# Shaping a nanobody against a Nocardiopsis DUF6578 protein

The target is a DUF6578 domain-containing protein from Nocardiopsis.

Target sequence: MRTGTAKGTAVVWVESLRLQCCGDPFSVGAQVEWYLLPAEPGDRAWLGEILDRRTLAGITHRQEHHAGSQEPEAVAGTVRRIRVVRCRYAEVRGSAQRALRPVPESTELAEASHVHGWESSAEGAQVVGYLVDLETAD

Starting nanobody: EVQLVESGGGLVQPGRSLTLSCAASGFDISRNIFGWYRQAPGKQRELVAAIFSGSGKQADSVKGRFTISRDNAKNSIYLQMNSLRPEDTALYYCAAFDAPSGSYIFYWGQGTQVTVSS

Folding the sequences together gives this model.
């Protein structure tokens, strides 16, 4: 009878703005210790507007930098893959000027070996976040 | 009904300082992440600094010269720019992300021009 595995795999959504304000740079092959939360239905609904179904289905967690009064247990793992997610932004229809939302059809994923949250953006195509394959040592 | 209004730009000589201000309304700045972006003519928009609850972070190109800060009582975000250089010339934008609501809407203002020239 097998009850568990010492290692696991997570595909973690990391928001660019969280890395920009508050997170540390990381690379493929690095050891990290992150607070992870299961991806919520709301996260999946929004991400499903910019990611295809197969990619979305693979997402298991999101990174949390600032747990509330009850912090989730930090998860140790090795970064195995980083995909940078970029989208163009467009004004929200019917909203006040200067409110922008990612354009669903504009999504581009690109492999990266190192990220710091301050990656250059082409006009209109900005980094929204990262998909990080994390091999956990649990 | 979110509004971000930048001010404090101007024409200054190299080596001088400026303080940019961003007044926010329709937002509780204590619960949102803010950034200062800049765009020079012919260049792509770049993030210069970002802040949430701590001291914030600045891009390497301005580290040690620029400091982001906030004043919750005035619902305002600031960018202190010291030792200004001609390459800092750009239109500067304040931006906010409404991540706590789960909408991921990016709000930004009209910008304020900073020109560093002798």
């Amino acid at each position: 009878m097998r009850t568990g595995t010492a290692k696991g795999t997570a595909v973690v959504w990391v928001e660019s703005l969280r890395l920009q304000c508050c997170g540390d740079p990381f690379s493929v092959g690095a050891q990290v210790e992150w607070y992870l939360l299961p991806a919520e239905p709301g996260d999946r609904a929004w991400l499903g507007e910019i990611l295809d179904r197969r990619t979305l289905a693979g997402i298991t967690h999101r990174q949390e930098h600032h747990a509330g009064s009850q912090e989730p247990e930090a998860v140790a793992g090795t970064v195995r893959r980083i995909r940078v997610v970029r989208c163009r932004y467009a004004e929200v229809r019917g909203s006040a000027q200067r409110a922008l939302r990612p354009v669903p059809e504009s999504t581009e994923l690109a492999e990266a070996s190192h990220v710091h949250g301050w990656e250059s953006s082409a006009e209109g195509a900005q980094v929204v976040g990262y998909l990080v394959d994390l091999e956990t040592a649990d | 009904e979110v509004q971000l209004v930048e001010s404090g730009g101007g024409l200054v000589q190299p080596g001088r300082s400026l303080t940019l201000s961003c007044a926010a309304s329709g937002f509780d700045i204590s619960r949102n992440i803010f950034g200062w972006y800049r765009q020079a003519p012919g260049k792509q928009r770049e993030l210069v600094a970002a802040i949430f609850s701590g001291s914030g972070k600045q891009a390497d190109s301005v580290k040690g010269r620029f400091t982001i800060s906030r004043d919750n009582a005035k619902n305002s975000i600031y960018l202190q720019m010291n030792s200004l250089r001609p390459e800092d010339t750009a239109l500067y934008y304040c931006a906010a992300f409404d991540a706590p609501s789960g909408s991921y809407i990016f709000y930004w203002g009209q910008g304020t021009q900073v020109t560093v020239s002798s």

The site includes the target's L17–G23 stretch, the aromatics W46 and W118, and the R98–R101 segment, whose backbone pairs with the nanobody's. Numbering is sequential along each chain, not by an antibody scheme. All structures and binding effects here come from computational prediction, not from experiments.

## 1. S101R and F106S

What follows when CDR3 receives S101R and F106S?

The pair is predicted to boost binding, and this mutant becomes the current lead. Arginine reaches target W46, where serine had no steady partner. Binder position 106 stops pressing against target Y89 and L100 but keeps its backbone hydrogen bond to L100. Neither substitution can be credited alone.

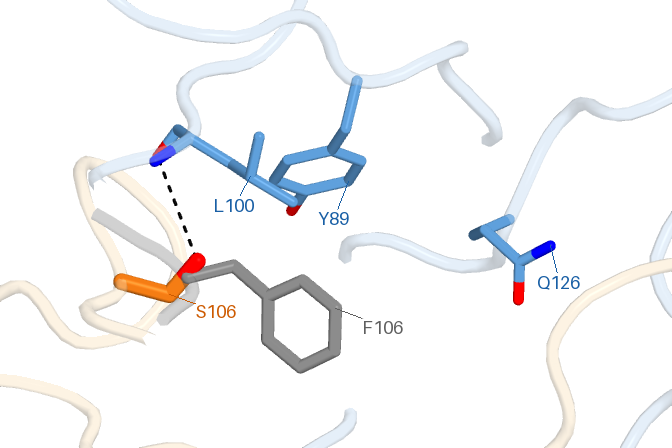
F106S is shown with the old side chain gray, the new one orange, and target Y89, L100 and Q126 blue. Here and below, any dashes link polar atoms that lie close in one sampled model; a bond that most other predictions lack is treated as absent in the text.

## 2. F52A and K57N

How does CDR2 respond to F52A with K57N?

This mutant is expected to reduce affinity. Binder F52 rested against target C21, C22 and H66, while K57 lay along target Q20–C22 and hydrogen-bonded to the G23 backbone. Their shorter replacements only graze the surface, probably leaving this patch poorly covered.

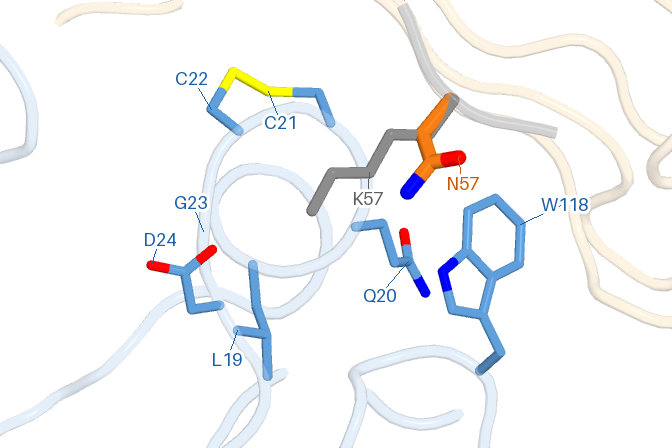
K57N appears beside target L19–D24 and W118.

## 3. Q58Y

What does the CDR2 substitution Q58Y do?

It is predicted to diminish binding. Either side chain merely brushes target W118, so local contacts offer no explanation. Elsewhere, binder Y104 gains target W13 and P102, but binder A50 loses target Q20, and binder S103 loses target W46 and Y89.

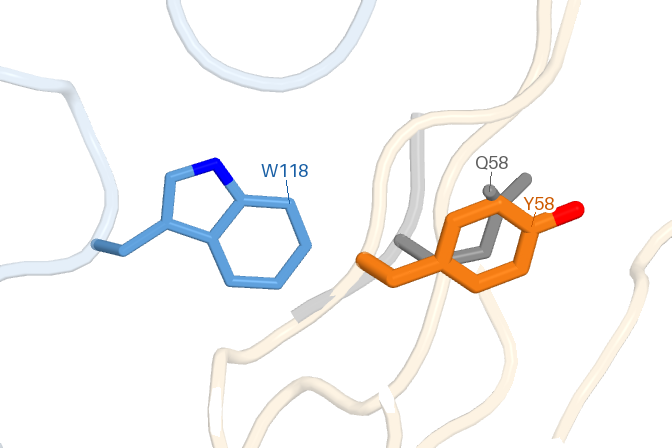
Q58Y is drawn with target W118.

## 4. Y104E

What comes of placing an acid in CDR3 through Y104E?

The substitution is expected to enhance affinity and joins the current lead. Glutamate keeps tyrosine's contact with target W46, gives up its hydrogen bond to target R101, and sits near the similarly charged D43. The benefit may lie in the framework, where binder Q44 now meets target R88 and Y89, and binder R45 forms a salt bridge with target E91.

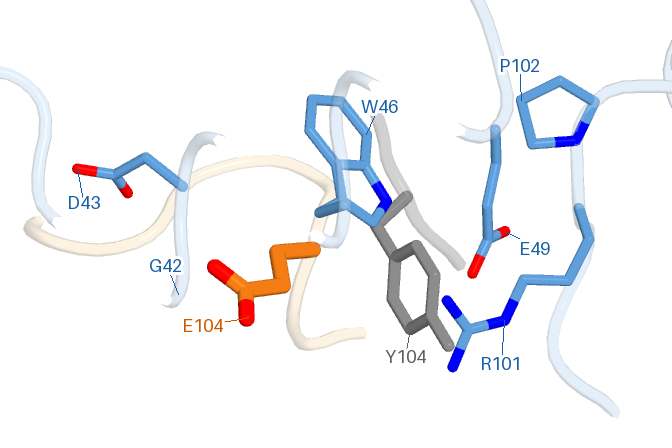
Y104E sits among target D43, W46, E49 and R101.

## 5. R101Y

How does the binder fare with R101Y in CDR3?

Tyrosine is predicted to diminish binding sharply. Arginine only skimmed target E15, R18 and R62, and tyrosine skims E15, which hardly explains so large a change. Binder Q44 loses its hold on target R88, Y89 and G124, suggesting an indirect effect.

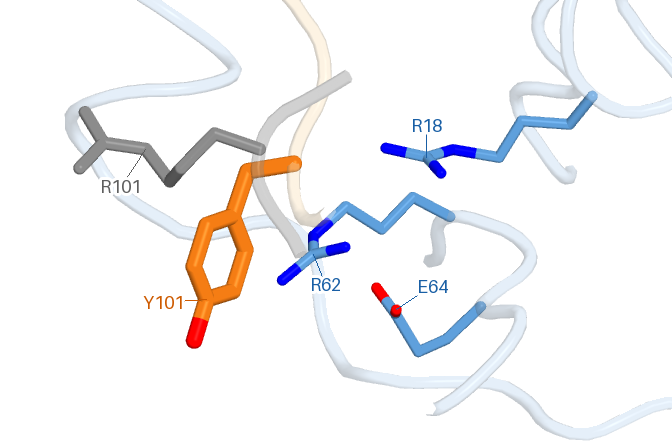
Binder R101Y is shown near target R18, R62 and E64.

## 6. K57N, Q58Y and S103G

What if K57N and Q58Y in CDR2 accompany S103G in CDR3?

Together they are expected to reduce affinity greatly. Binder position 57 moves its hydrogen bonds from the backbone of target L19 and G23 to that of Q20 and C21, while position 58 stays peripheral. Binder G103 trades serine's bonds to target E15 for a backbone bond to Y89. Binder Q44 and R45 also lose contacts, and the blame cannot be apportioned.

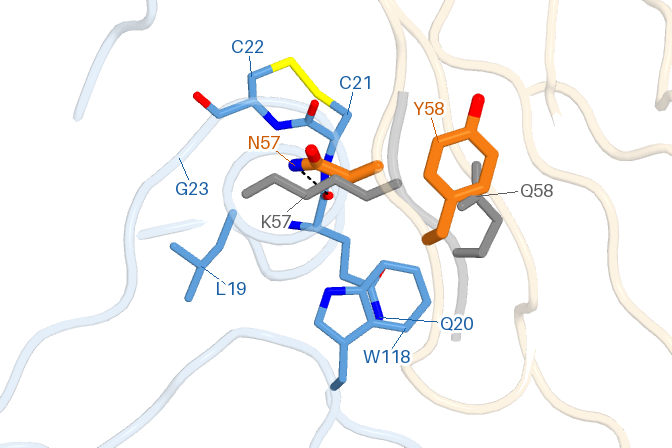
K57N and Q58Y appear with target L19–G23 and W118.

## 7. A50F, K57M and R101D

What results from A50F and K57M in CDR2 plus R101D in CDR3?

The combination is predicted to diminish binding severely, and the mutant cannot be placed reliably on the target. Phenylalanine might crowd target Q20 and C21, where alanine fitted. Methionine cannot supply lysine's hydrogen bonds, and aspartate reverses a charge, but these remain conjectural causes.

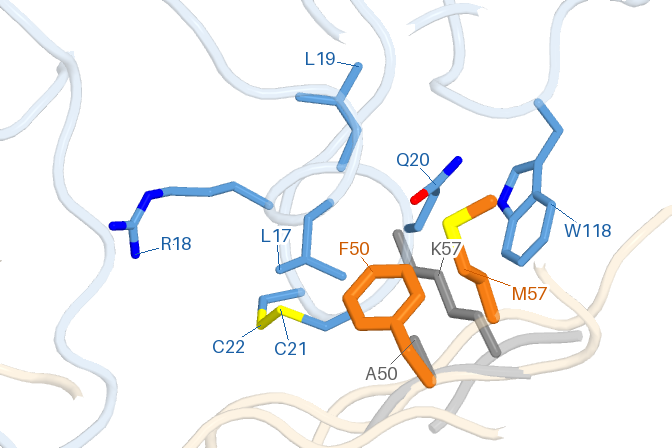
K57M and A50F are laid onto the earlier design's pose beside target L17–C22 and W118.

## 8. R101I

What is the effect of the hydrophobic CDR3 substitution R101I?

It is expected to reduce affinity substantially. Isoleucine touches target W46 and bonds through its backbone to E15, more than arginine did here. However, the binder shifts and its Q44 contacts are lost, as with tyrosine. Arginine may help set the overall orientation.

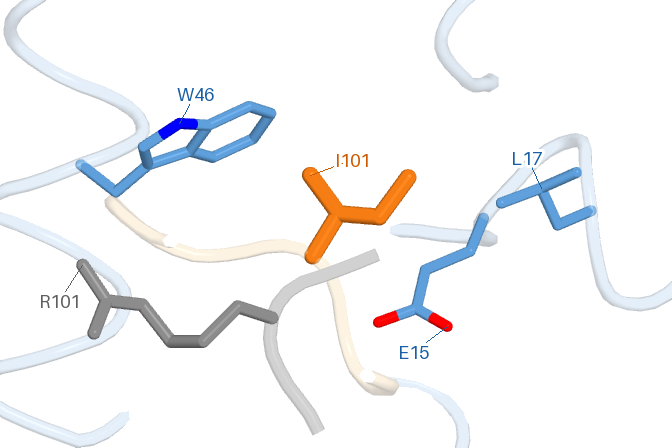
R101I is shown with target E15, L17 and W46, the old binder overlaid on the new pose.

## 9. I33L and S103T

How do I33L in CDR1 and S103T in CDR3 play out?

They are predicted to diminish binding. Leucine adds target R18 to its contacts with L17 and C21. Threonine retains a hydrogen bond to target E15 and adds L17, W46, Y89 and V128. The nanobody moves, however, and losses at its Q44 and R45 may outweigh these gains.

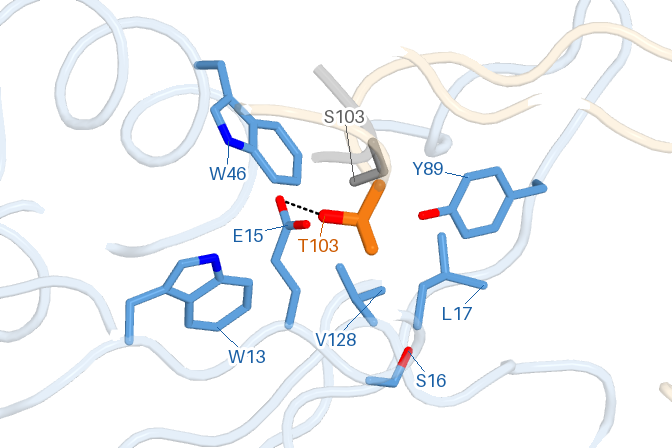
S103T is surrounded by target E15, L17, W46, Y89 and V128.

## 10. P100R, G102P and S103G

What happens when CDR3 takes P100R, G102P and S103G?

This mutant is expected to enhance affinity and becomes the current lead. Binder P100 made backbone bonds to target R18 and R62; arginine instead forms salt bridges with target E40 and D43, despite the positive R62 nearby. Binder P102 nestles against target E15 and L17, where glycine made little contact, and binder G103 exchanges target E15 for a backbone bond to Y89. Charge pairing and a reshaped loop plausibly offset the contacts binder Q44 loses, though no contribution is isolated.

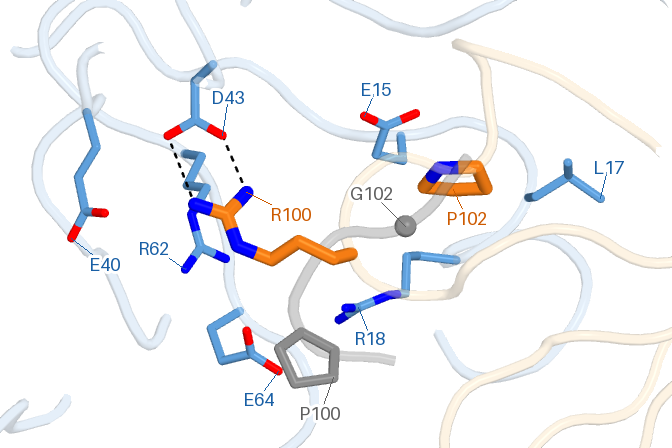
P100R and G102P face target E15, L17, E40, D43 and R62.

## 11. Q58Y and E104A

Where does Q58Y in CDR2 with E104A in CDR3 leave the design?

The pair is predicted to diminish binding. Alanine keeps contact with target W46 and removes a negative charge near target E49. Binder Y58 scarcely reaches target W118, and binder F52 loses target H66. Since Q58Y alone was unfavorable earlier, alanine need not be responsible.

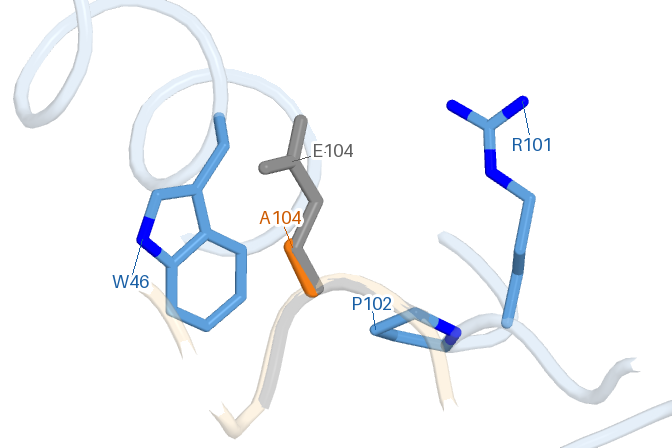
E104A is drawn with target W46, R101 and P102.

## 12. F52A, K57N and Q58Y

What do F52A, K57N and Q58Y do together in CDR2?

They are expected to reduce affinity markedly. Alanine retains target C21 but surrenders C22 and H66. Asparagine bonds to the target backbone at Q20 and C21 instead of G23, and tyrosine remains marginal. Thinner coverage around the target's cysteines is again a likely cost.

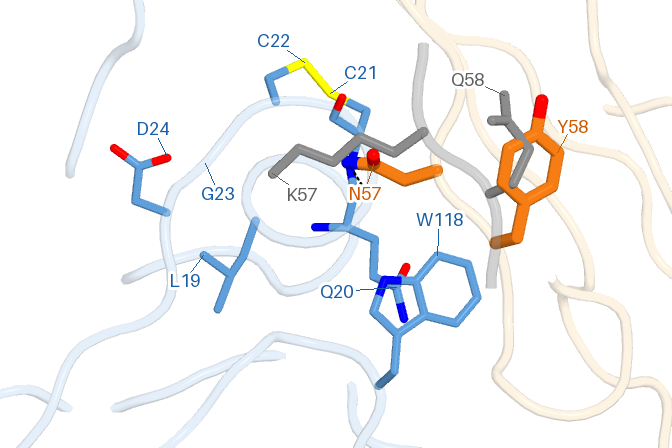
K57N and Q58Y lie beside target L19–D24 and W118.

## 13. Q58Y, A59I and F97Y

What about Q58Y and A59I in CDR2 with F97Y in CDR3?

These larger side chains are predicted to diminish binding greatly. Their partners are unchanged: target W118 for positions 58 and 59, and target L17 for position 97. Binder V2 and A50 lose target Q97 and Q20 respectively, but the size of the drop is unexplained.

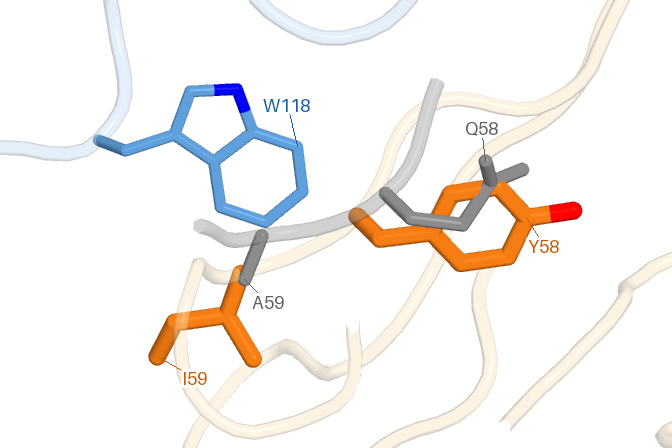
A59I and Q58Y appear with target W118.

## 14. G54D and Q58Y

How does pairing G54D with Q58Y in CDR2 turn out?

The mutant is expected to reduce affinity steeply. Position 54 has no lasting target contact in either form, and position 58 still just grazes target W118. Binder A50 and F52 lose target Q20 and H66 respectively, so the substitutions may distort the loop.

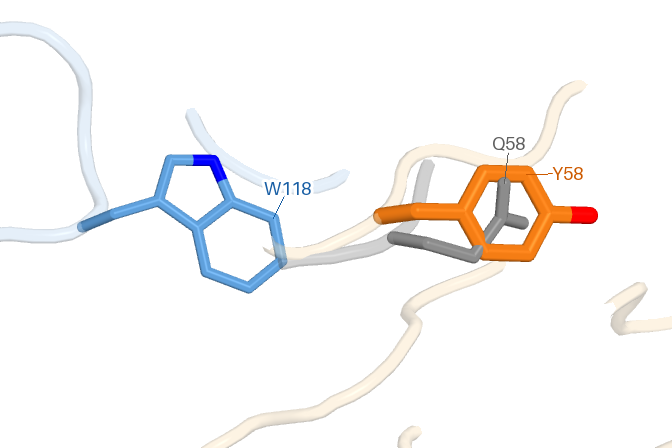
Q58Y is pictured near target W118.

## 15. Q58Y

What does Q58Y alone do in the current lead?

It is again predicted to diminish binding. Contact with target W118 stays faint, while binder A50 loses target Q20 and binder W108 no longer rests against target R98. The recurring loss at A50 suggests that tyrosine disturbs how CDR2 sits.

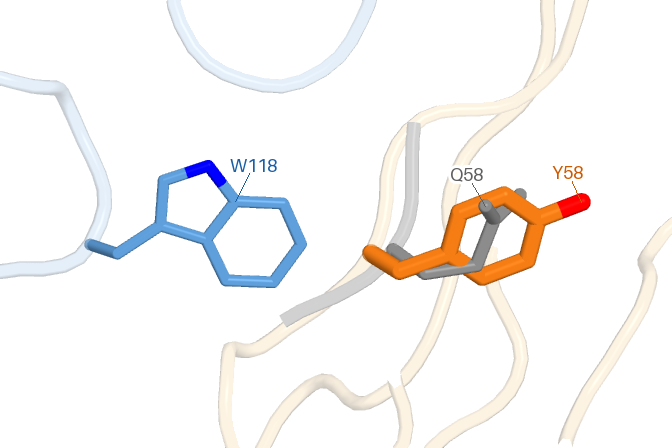
Q58Y is displayed alongside target W118.

## What this target wants from a binder

The best design is mutant 10, carrying P100R, S101R, G102P, S103G, Y104E and F106S. Together these are expected to enhance affinity greatly over the start, with a confidently modelled interface.

Final nanobody: EVQLVESGGGLVQPGRSLTLSCAASGFDISRNIFGWYRQAPGKQRELVAAIFSGSGKQADSVKGRFTISRDNAKNSIYLQMNSLRPEDTALYYCAAFDARRPGEISYWGQGTQVTVSS

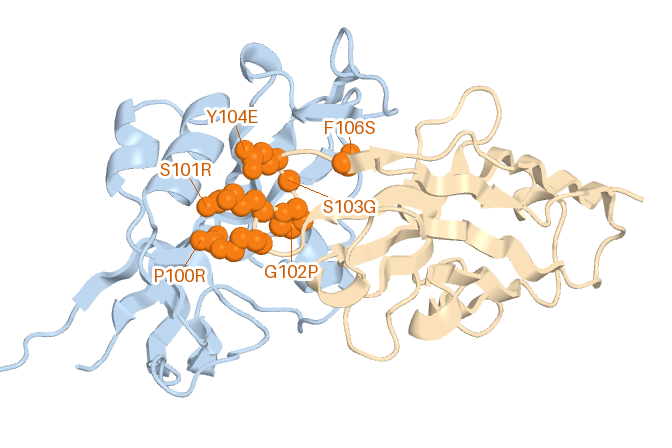
The final complex shows the target in pale blue and the binder in pale orange, with changed side chains as orange spheres.

Around target L17–G23, the predictions favor hydrophobic binder residues I33 and F97, small A50, aromatic F52 and long, hydrogen-bonding K57. Binder L47 and A59 cover target W118.

In CDR3, they favor arginines at 100 and 101 facing the target's acidic E40 and D43 patch, followed by proline and glycine, with binder R101 and E104 against target W46. Binder S106 and W108 pair with the backbone of target L100 and R98, a role that needs no ring at 106.

The predictions disfavor tyrosine at binder position 58, tyrosine or isoleucine at 101, and shortening 52 and 57 together. Extra local contacts are no assurance of better predicted binding when the rest of the nanobody shifts.